An arginine projects from a helix of this GntR family transcriptional regulator, offering a binder both a positive charge and a long stem to pack against. The binder studied here is a nanobody (VHH) of 118 residues.

Target sequence: MEFKTERPIYRQIADYCFARILAGEWPPGSRIPSVRELAVMMTVNTHTVLKAFEFLQSHGIIAPRRGMGFYLTDDAPQRIAATRREDFFSSTVPALAEEMRLLGITPDQLLEALAATTATVHN

Starting binder: EVQLLESGGGEVQPGGSLRLSCAASGFIFSYSFMHWYRQAPGKQREWVSTILDDGITNYAESVKGRFTISRDNAKNTLYLQMSSLRAEDTAVYYCARVNSDLGYTTVWGQGTLVTVKP

A model of the two together, with the target as the first chain:
């Protein structure tokens, strides 16, 4: 029996791209590495990179330029943040809710713990 | 459980229009990015369009300018307005949510058939 908690390879490729973009290695409006270049760099097949690019394009992070490859959109950092927010609500929250159910933790207990944690981090 | 139900497919002439709908339940629709995909006979499923939670839209090059994705968060409904339809648009159209919860599984509806005939 396999547990489906692992992030798919195409999503890990997208996360790699997120890191390069947020670190400024790929500035907004610049051309990103081609499908073939990334496939070689990351030792994955081109189909998996294409799936990662489809994900990035659908989320507004990259856009094709005819005959020119893929380029970062002007608001790519904002779209990365939006993607991470969606991921939080679609993955992190359900996983947390299930663990809370299994352990008998109430929402009030969670809120109390979060308040203590954010005070410690000085956010 | 996430459930998606497409409707609005049918037969149209080339150049015609159709509006597809997708009724969604089992998740917070207003927080989610929503997608349309399609699968033509004998082809792999392909991305058509995406609408982000803030209403920003993105389209595949093959449909840009002819298709419009929209959402109604009050009705938990996703739409695809298709115009200037062509024979190559013939496909089963799927509403999709790219689910990043456990397993990063894409949730698909059952699909609605669009046929563009001369």
């Amino acid at each position: 029996m396999e547990f489906k908690t692992e992030r798919p390879i195409y999503r890990q490729i997208a996360d790699y791209c997120f890191a390069r973009i947020l670190a400024g290695e790929w500035p907004p409006g610049s051309r990103i590495p081609s499908v073939r270049e990334l496939a070689v760099m990351m030792t994955v097949n081109t189909h998996t990179v294409l799936k990662a690019f489809e994900f990035l394009q659908s989320h507004g992070i990259i856009a094709p330029r005819r005959g020119m490859g893929f380029y970062l959109t002007d608001d790519a950092p904002q779209r990365i943040a939006a993607t991470r927010r969606e991921d939080f609500f679609s993955s992190t929250v359900p996983a947390l809710a299930e663990e809370m159910r299994l352990l008998g933790i109430t929402p009030d207990q969670l809120l109390e713990a979060l308040a203590a944690t954010t005070a410690t981090v000085h956010n | 459980e996430v459930q998606l139900l497409e409707s609005g497919g049918g037969e149209v002439q080339p150049g015609g229009s159709l509006r597809l709908s997708c009724a969604a339940s089992g998740f917070i629709f207003s927080y989610s990015f929503m997608h349309w995909y399609r699968q033509a006979p004998g082809k792999q499923r392909e991305w058509v369009s995406t609408i982000l939670d803030d209403g920003i839209t993105n389209y595949a090059e093959s449909v840009k300018g002819r298709f419009t994705i929209s959402r109604d968060n009050a009705k938990n409904t996703l739409y695809l307005q298709m115009s200037s339809l062509r024979a190559e648009d013939t496909a089963v159209y799927y509403c999709a949510r790219v689910n990043s919860d456990l397993g990063y599984t894409t949730v698909w509806g059952q699909g609605t058939l669009v046929t563009v005939k001369p």

All structures and binding outcomes below are computed, and none is measured. Residues are numbered sequentially along each chain, not by an antibody scheme, and belong to the binder unless marked as the target's.

At the start, D54 in CDR2 forms a salt bridge with that arginine, target R79. F33 in CDR1 lies against target H59, A82, T83 and E86, framework W47 covers target E54, Q57 and S58, and Y104 in CDR3 reaches target R7, P8 and R11. Each variant is compared with its parent sequence, the best design up to that point.

## Variant 1: R97P and D101P

The predicted interaction between the target and the R97P/D101P variant suffers. Both original CDR3 residues only graze the target near its S90, yet the variant has no reliable pose. Two prolines may distort the loop, though neither is tested alone.

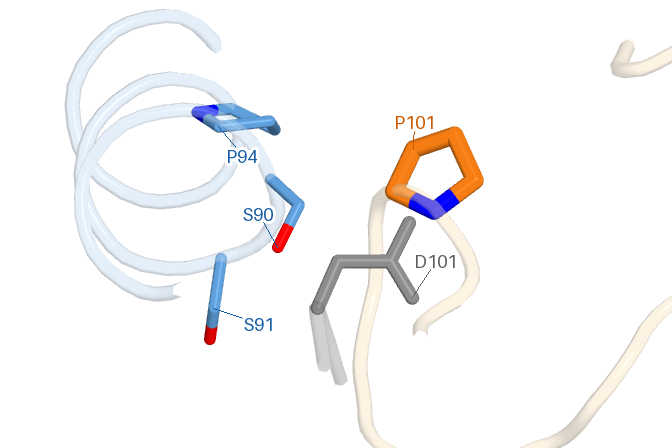
D101P is laid onto the parent's pose near target S90, S91 and P94, with the old side chain gray, the new one orange and target residues blue. Dashes in these pictures mark polar contacts in a single prediction; a bond that most other predictions lack is treated as absent in the text.

## Variant 2: S32D and Y104S

With S32D and Y104S, the binder is predicted to hold the target less tightly. It cannot be placed with confidence. Serine is probably too short to replace Y104's packing and its hydrogen bond to target R7, while D32 would bring a like charge near target E86.

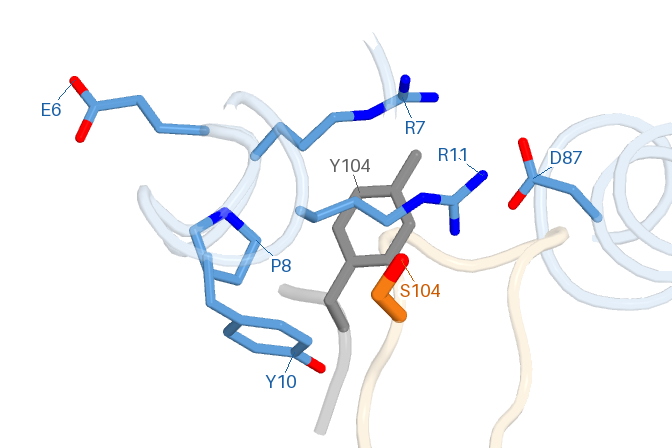
Y104S is overlaid on the parent's pose beside target R7, P8 and R11.

## Variant 3: Y59H and R97Y

The Y59H/R97Y variant shows poorer computed binding. In the parent, Y59 merely brushes target Q57, as R97 does target S90. These faint contacts do not explain the loss, and the variant yields no dependable structure.

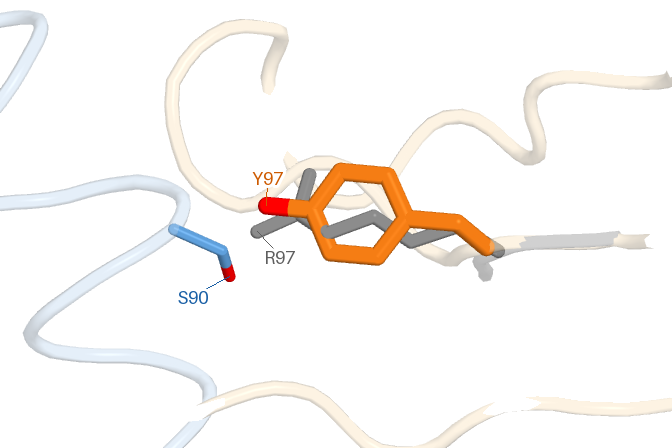
R97Y is overlaid on the parent's pose near target S90.

## Variant 4: S32Y

The modelled outcome for S32Y, relative to the parent sequence, is a loss. The small CDR1 serine scarcely reaches target E86. A bulky, rigid tyrosine may not fit here, although the variant's pose is too uncertain to show a clash.

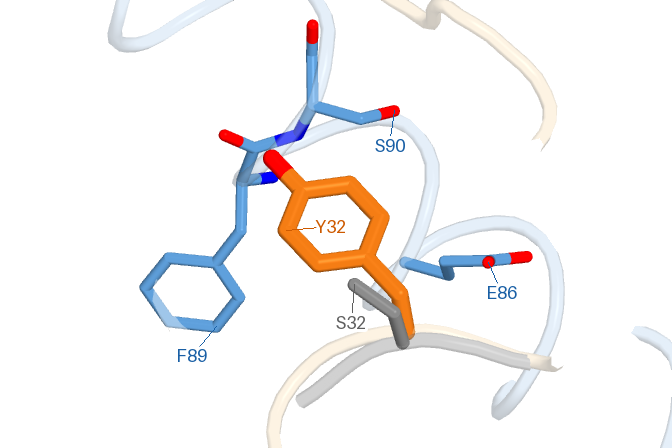
S32Y is placed on the parent's pose beside target E86, F89 and S90.

## Variant 5: S32L and F33P

The interaction between the target and the S32L/F33P variant is expected to suffer. F33 packs against four target residues and makes a backbone hydrogen bond to target E86. Proline has neither the aromatic ring nor a backbone NH, making it a plausible cause, but the mutations are not separated and no clear pose emerges.

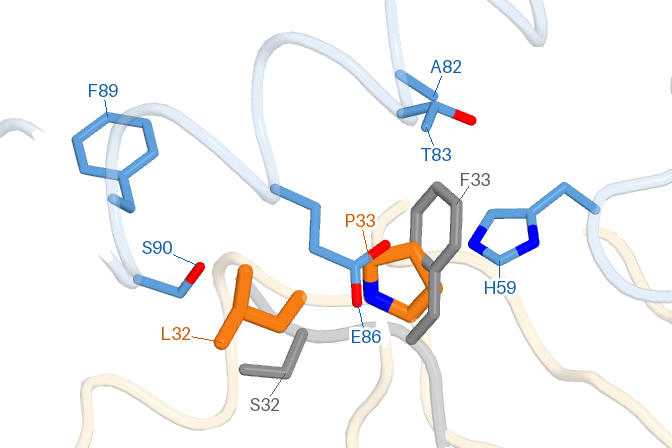
F33P and S32L appear with target H59, A82, T83, E86, F89 and S90.

## Variant 6: N58D and L102F

With N58D and L102F, the binder is modelled as binding less tightly. N58 hydrogen-bonds to the backbone of target S58, whereas L102 has no lasting contact. Aspartate's side chain cannot donate a hydrogen bond, which may matter, but the variant's placement is unresolved.

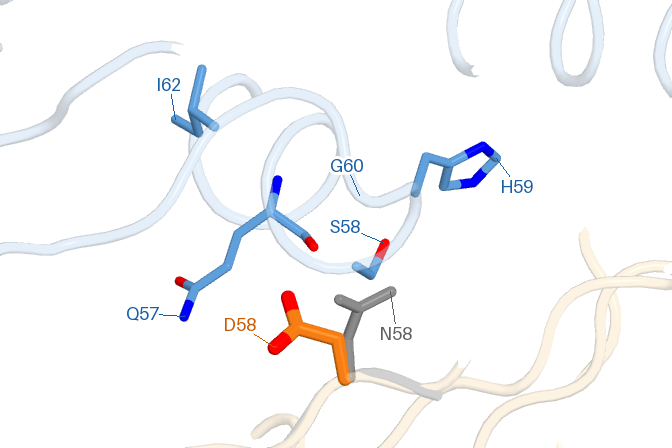
N58D is overlaid on the parent's pose near target Q57, S58, H59 and G60.

## Variant 7: D54T and G103P

The D54T/G103P variant shows essentially unchanged predicted binding. T54 gives up the salt bridge to target R79, and position 103 trades a light touch on target P8 for one on target Q78. Because the binder docks differently, the tie says little about the salt bridge's worth. The starting design remains the parent.

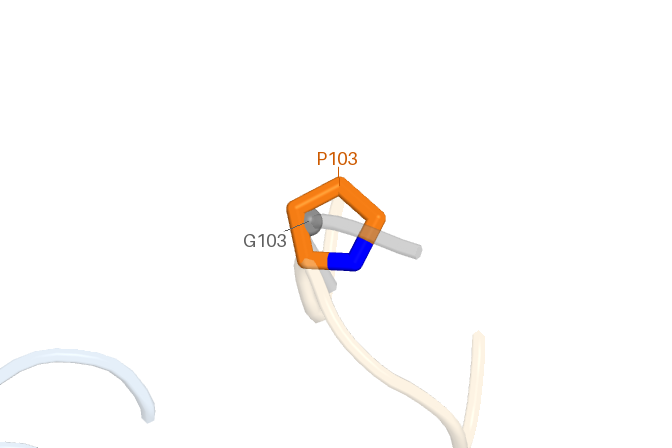
G103P is shown with the parent laid onto the new pose and no target residue close enough to draw.

## Variant 8: D101N and L102I

The computed outcome for D101N with L102I, against the parent sequence, is a large gain. D101 only skimmed target S90 and S91, whereas N101 hydrogen-bonds to target R7, D87 and S91. I102 rests on target E6, R7 and P8, where leucine had no steady partner. Nearby, N99 gains hydrogen bonds to target S90 and S91, and S100 switches its bonding from target D87 and S90 to target R11. F33 loses its backbone bond.

A neutral amide plausibly suits the neighborhood of acidic target D87 better than a carboxylate, and branched isoleucine may help set the loop. The credit cannot be divided, and both mutations are carried forward.

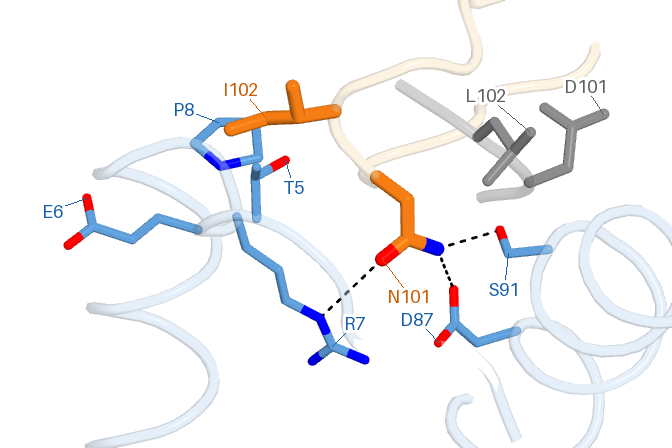
D101N and L102I appear near target E6, R7, P8, D87 and S91, with the parent laid onto the new pose.

## Variant 9: L52H

The predicted interaction between the target and the L52H variant benefits. Leucine simply packed against target H59 and R79. Histidine keeps the first contact and hydrogen-bonds to target R79 and the backbone of target S58, suggesting that this CDR2 site prefers a ring with polar edges. F33 regains its backbone bond to target E86 but leaves target T83, N58 loses its hydrogen bond, and I102 leaves target E6. L52H joins the parent sequence.

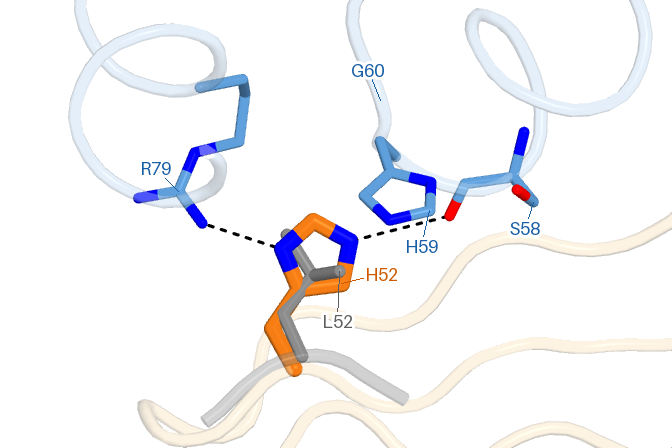
L52H is shown among target S58, H59, G60 and R79.

## Variant 10: Y59W

With Y59W, the binder is expected to bind about as tightly as before. Either ring makes only glancing contact with target Q57, so the extra bulk seems to go unused. A new backbone hydrogen bond between N101 and target S90 brings no evident advantage, and Y59 stays.

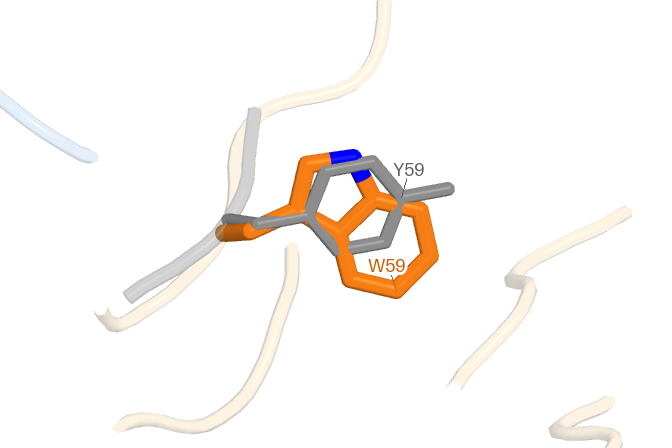
Y59W is shown with no target residue near enough to draw.

## Variant 11: S32L and N58T

The S32L/N58T variant shows better modelled binding. L32 lies against target E86, F89 and S90, apparently filling space that serine left open. T58 keeps the packing on target S58 and restores a hydrogen bond to its backbone, while R97 gains one to the backbone of target S90.

Either mutation may be responsible, and both are kept. The result also suggests that F33P was the liability when it accompanied S32L.

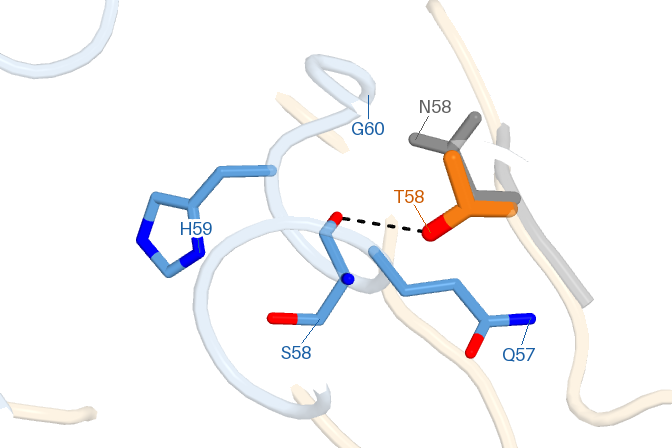
N58T is shown beside target Q57, S58, H59 and G60.

## Variant 12: H52E and I56Y

Compared with the parent sequence, the predicted outcome for H52E with I56Y is a large loss. E52 forms a salt bridge with target R79 but forfeits histidine's contacts with target S58 and H59. Y56 leans on target R79, as isoleucine did. The pose shifts, and R97 loses its hydrogen bond. An added charge pair seems unable to offset the lost ring, the larger residue at 56, or both.

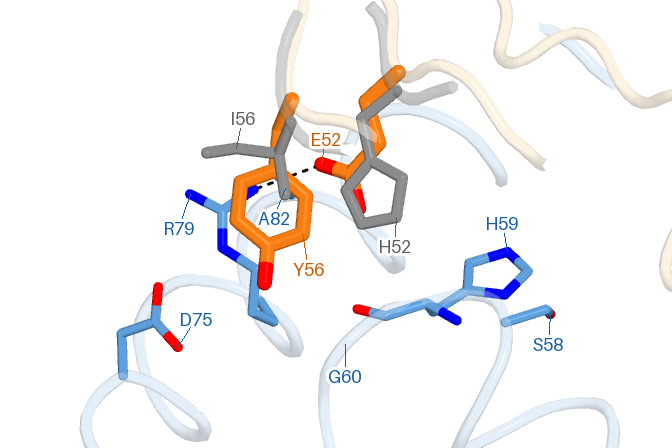
H52E and I56Y appear with target S58, H59, D75 and R79.

## Variant 13: L32H and D54G

The computed interaction between the target and the L32H/D54G variant suffers. H32 still meets target F89 and S90 but no longer target E86, and glycine removes the salt bridge to target R79. H52 exchanges both hydrogen bonds for one to the backbone of target H59, and R97 loses its bond while N99 bonds to target S90 and S91. Poorer packing and a looser hold on target R79 could each contribute.

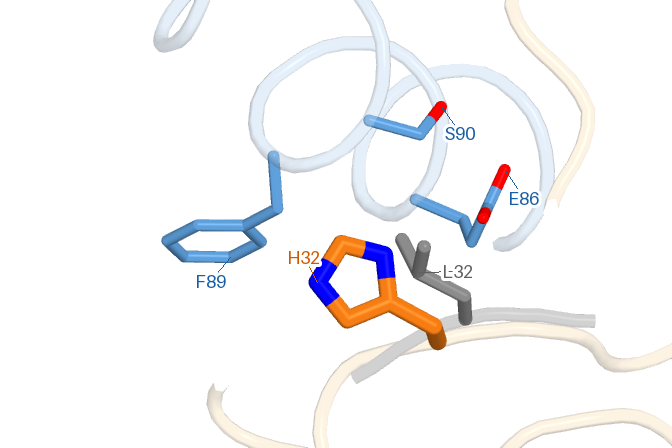
L32H is shown against target E86, F89 and S90.

## Variant 14: T50E and S100D

With T50E and S100D, the binder is predicted to bind far less tightly. In the parent, T50 sits against target S58, and S100 lightly touches target S90 and S91. Glutamate may be too long for the first site, and aspartate may be repelled by target D87 near the second. No trustworthy pose is available to check either idea.

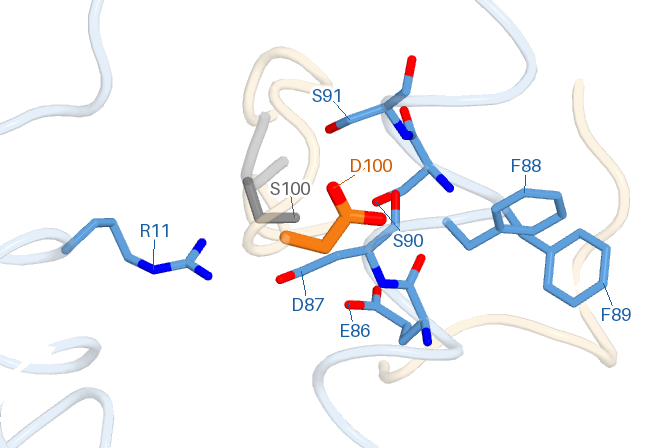
S100D is overlaid on the parent's pose near target R11, E86, D87, S90 and S91.

## Variant 15: F33P and N101I

The F33P/N101I variant shows much poorer predicted binding. P33 retains contact with target E86 but loses target H59 and A82. N101 only grazes target S91 in this parent, and I101 packs more widely, on target K4, T5 and S91. Among other changes, Y104 lets go of target R7, and D53 comes close to the like charge of target E86. The losses appear to outweigh the new packing.

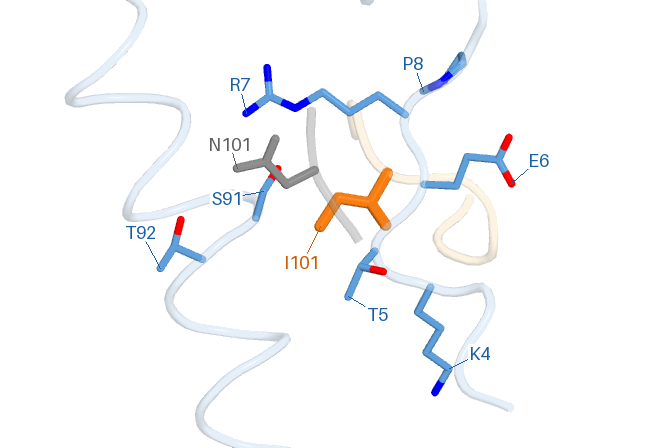
N101I is shown near target K4, T5, R7 and S91.

## Variant 16: R97G and Y104I

The modelled outcome for R97G with Y104I is a large loss relative to the parent sequence. R97 hydrogen-bonds to the backbone of target S90, while Y104 bonds to target R7 and lies against target R7 and P8. Neither replacement has a side chain capable of hydrogen bonding, which may be why no convincing pose is found.

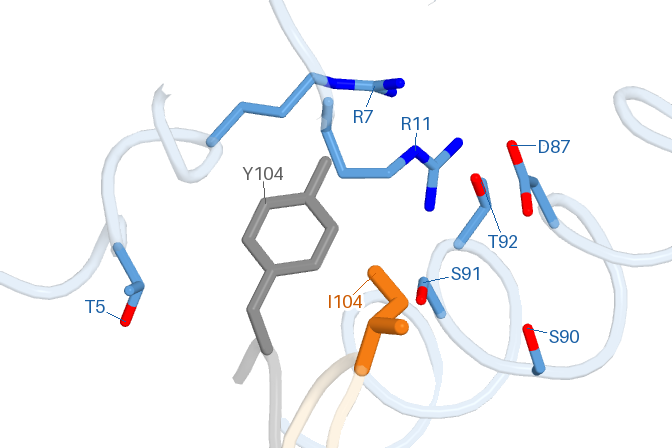
Y104I is placed on the parent's pose near target T5, R7, R11 and D87.

## Variant 17: F33L and G103A

The predicted interaction between the target and the F33L/G103A variant suffers greatly. L33 reaches target H59 and E86 but not target A82, and position 103 remains marginal. I56 leaves target R79, and R97 and Y104 lose their hydrogen bonds, although N99 and S100 gain others. Leucine may underfill the phenylalanine site, or alanine may reshape CDR3.

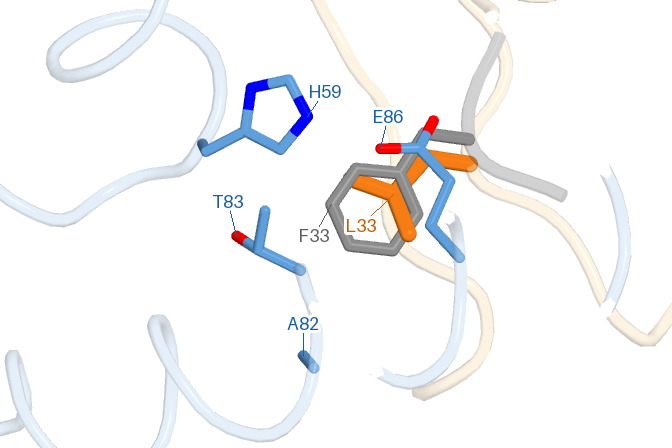
F33L is shown among target H59, A82, T83 and E86.

## What the target wants from a binder

Variant 11 ranks highest, carrying S32L, L52H, N58T, D101N and L102I. Its predicted binding is far better than the starting design's, and its interface is modelled with confidence.

Final binder: EVQLLESGGGEVQPGGSLRLSCAASGFIFSYLFMHWYRQAPGKQREWVSTIHDDGITTYAESVKGRFTISRDNAKNTLYLQMSSLRAEDTAVYYCARVNSNIGYTTVWGQGTLVTVKP

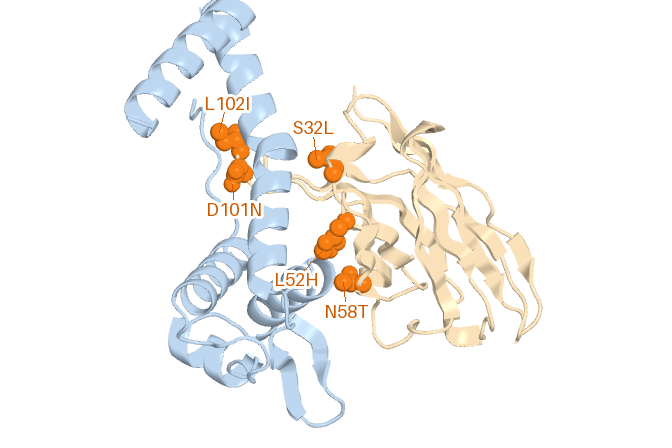
The whole complex shows the target in pale blue and the binder in pale orange, with side chains that differ from the start as orange spheres.

The predictions favor nonpolar packing on the target's helices: phenylalanine at 33 against target H59, A82 and E86, tyrosine at 31 and leucine at 32 beside target F89, and W47 over target E54, Q57 and S58. In CDR2 they favor histidine at 52 bridging target S58 and R79, with compact threonines at 50 and 58. D53 and D54 pair with target R85 and R79, respectively. Positions 31, 47 and 53 are never varied, so their case rests on contacts alone.

In CDR3, the predictions favor R97 for the backbone of target S90 and Y104 for target R7 and P8. They also favor the neutral pair N101 and I102, although neither is a prominent contact in the final model.

They disfavor tyrosine at 32 and, on the evidence of paired mutations, replacing the rings at 33, 52 or 104, removing R97, or adding acids at 32, 50, 52, 58 or 100. A new salt bridge or patch of packing is not expected to help when it costs these established contacts.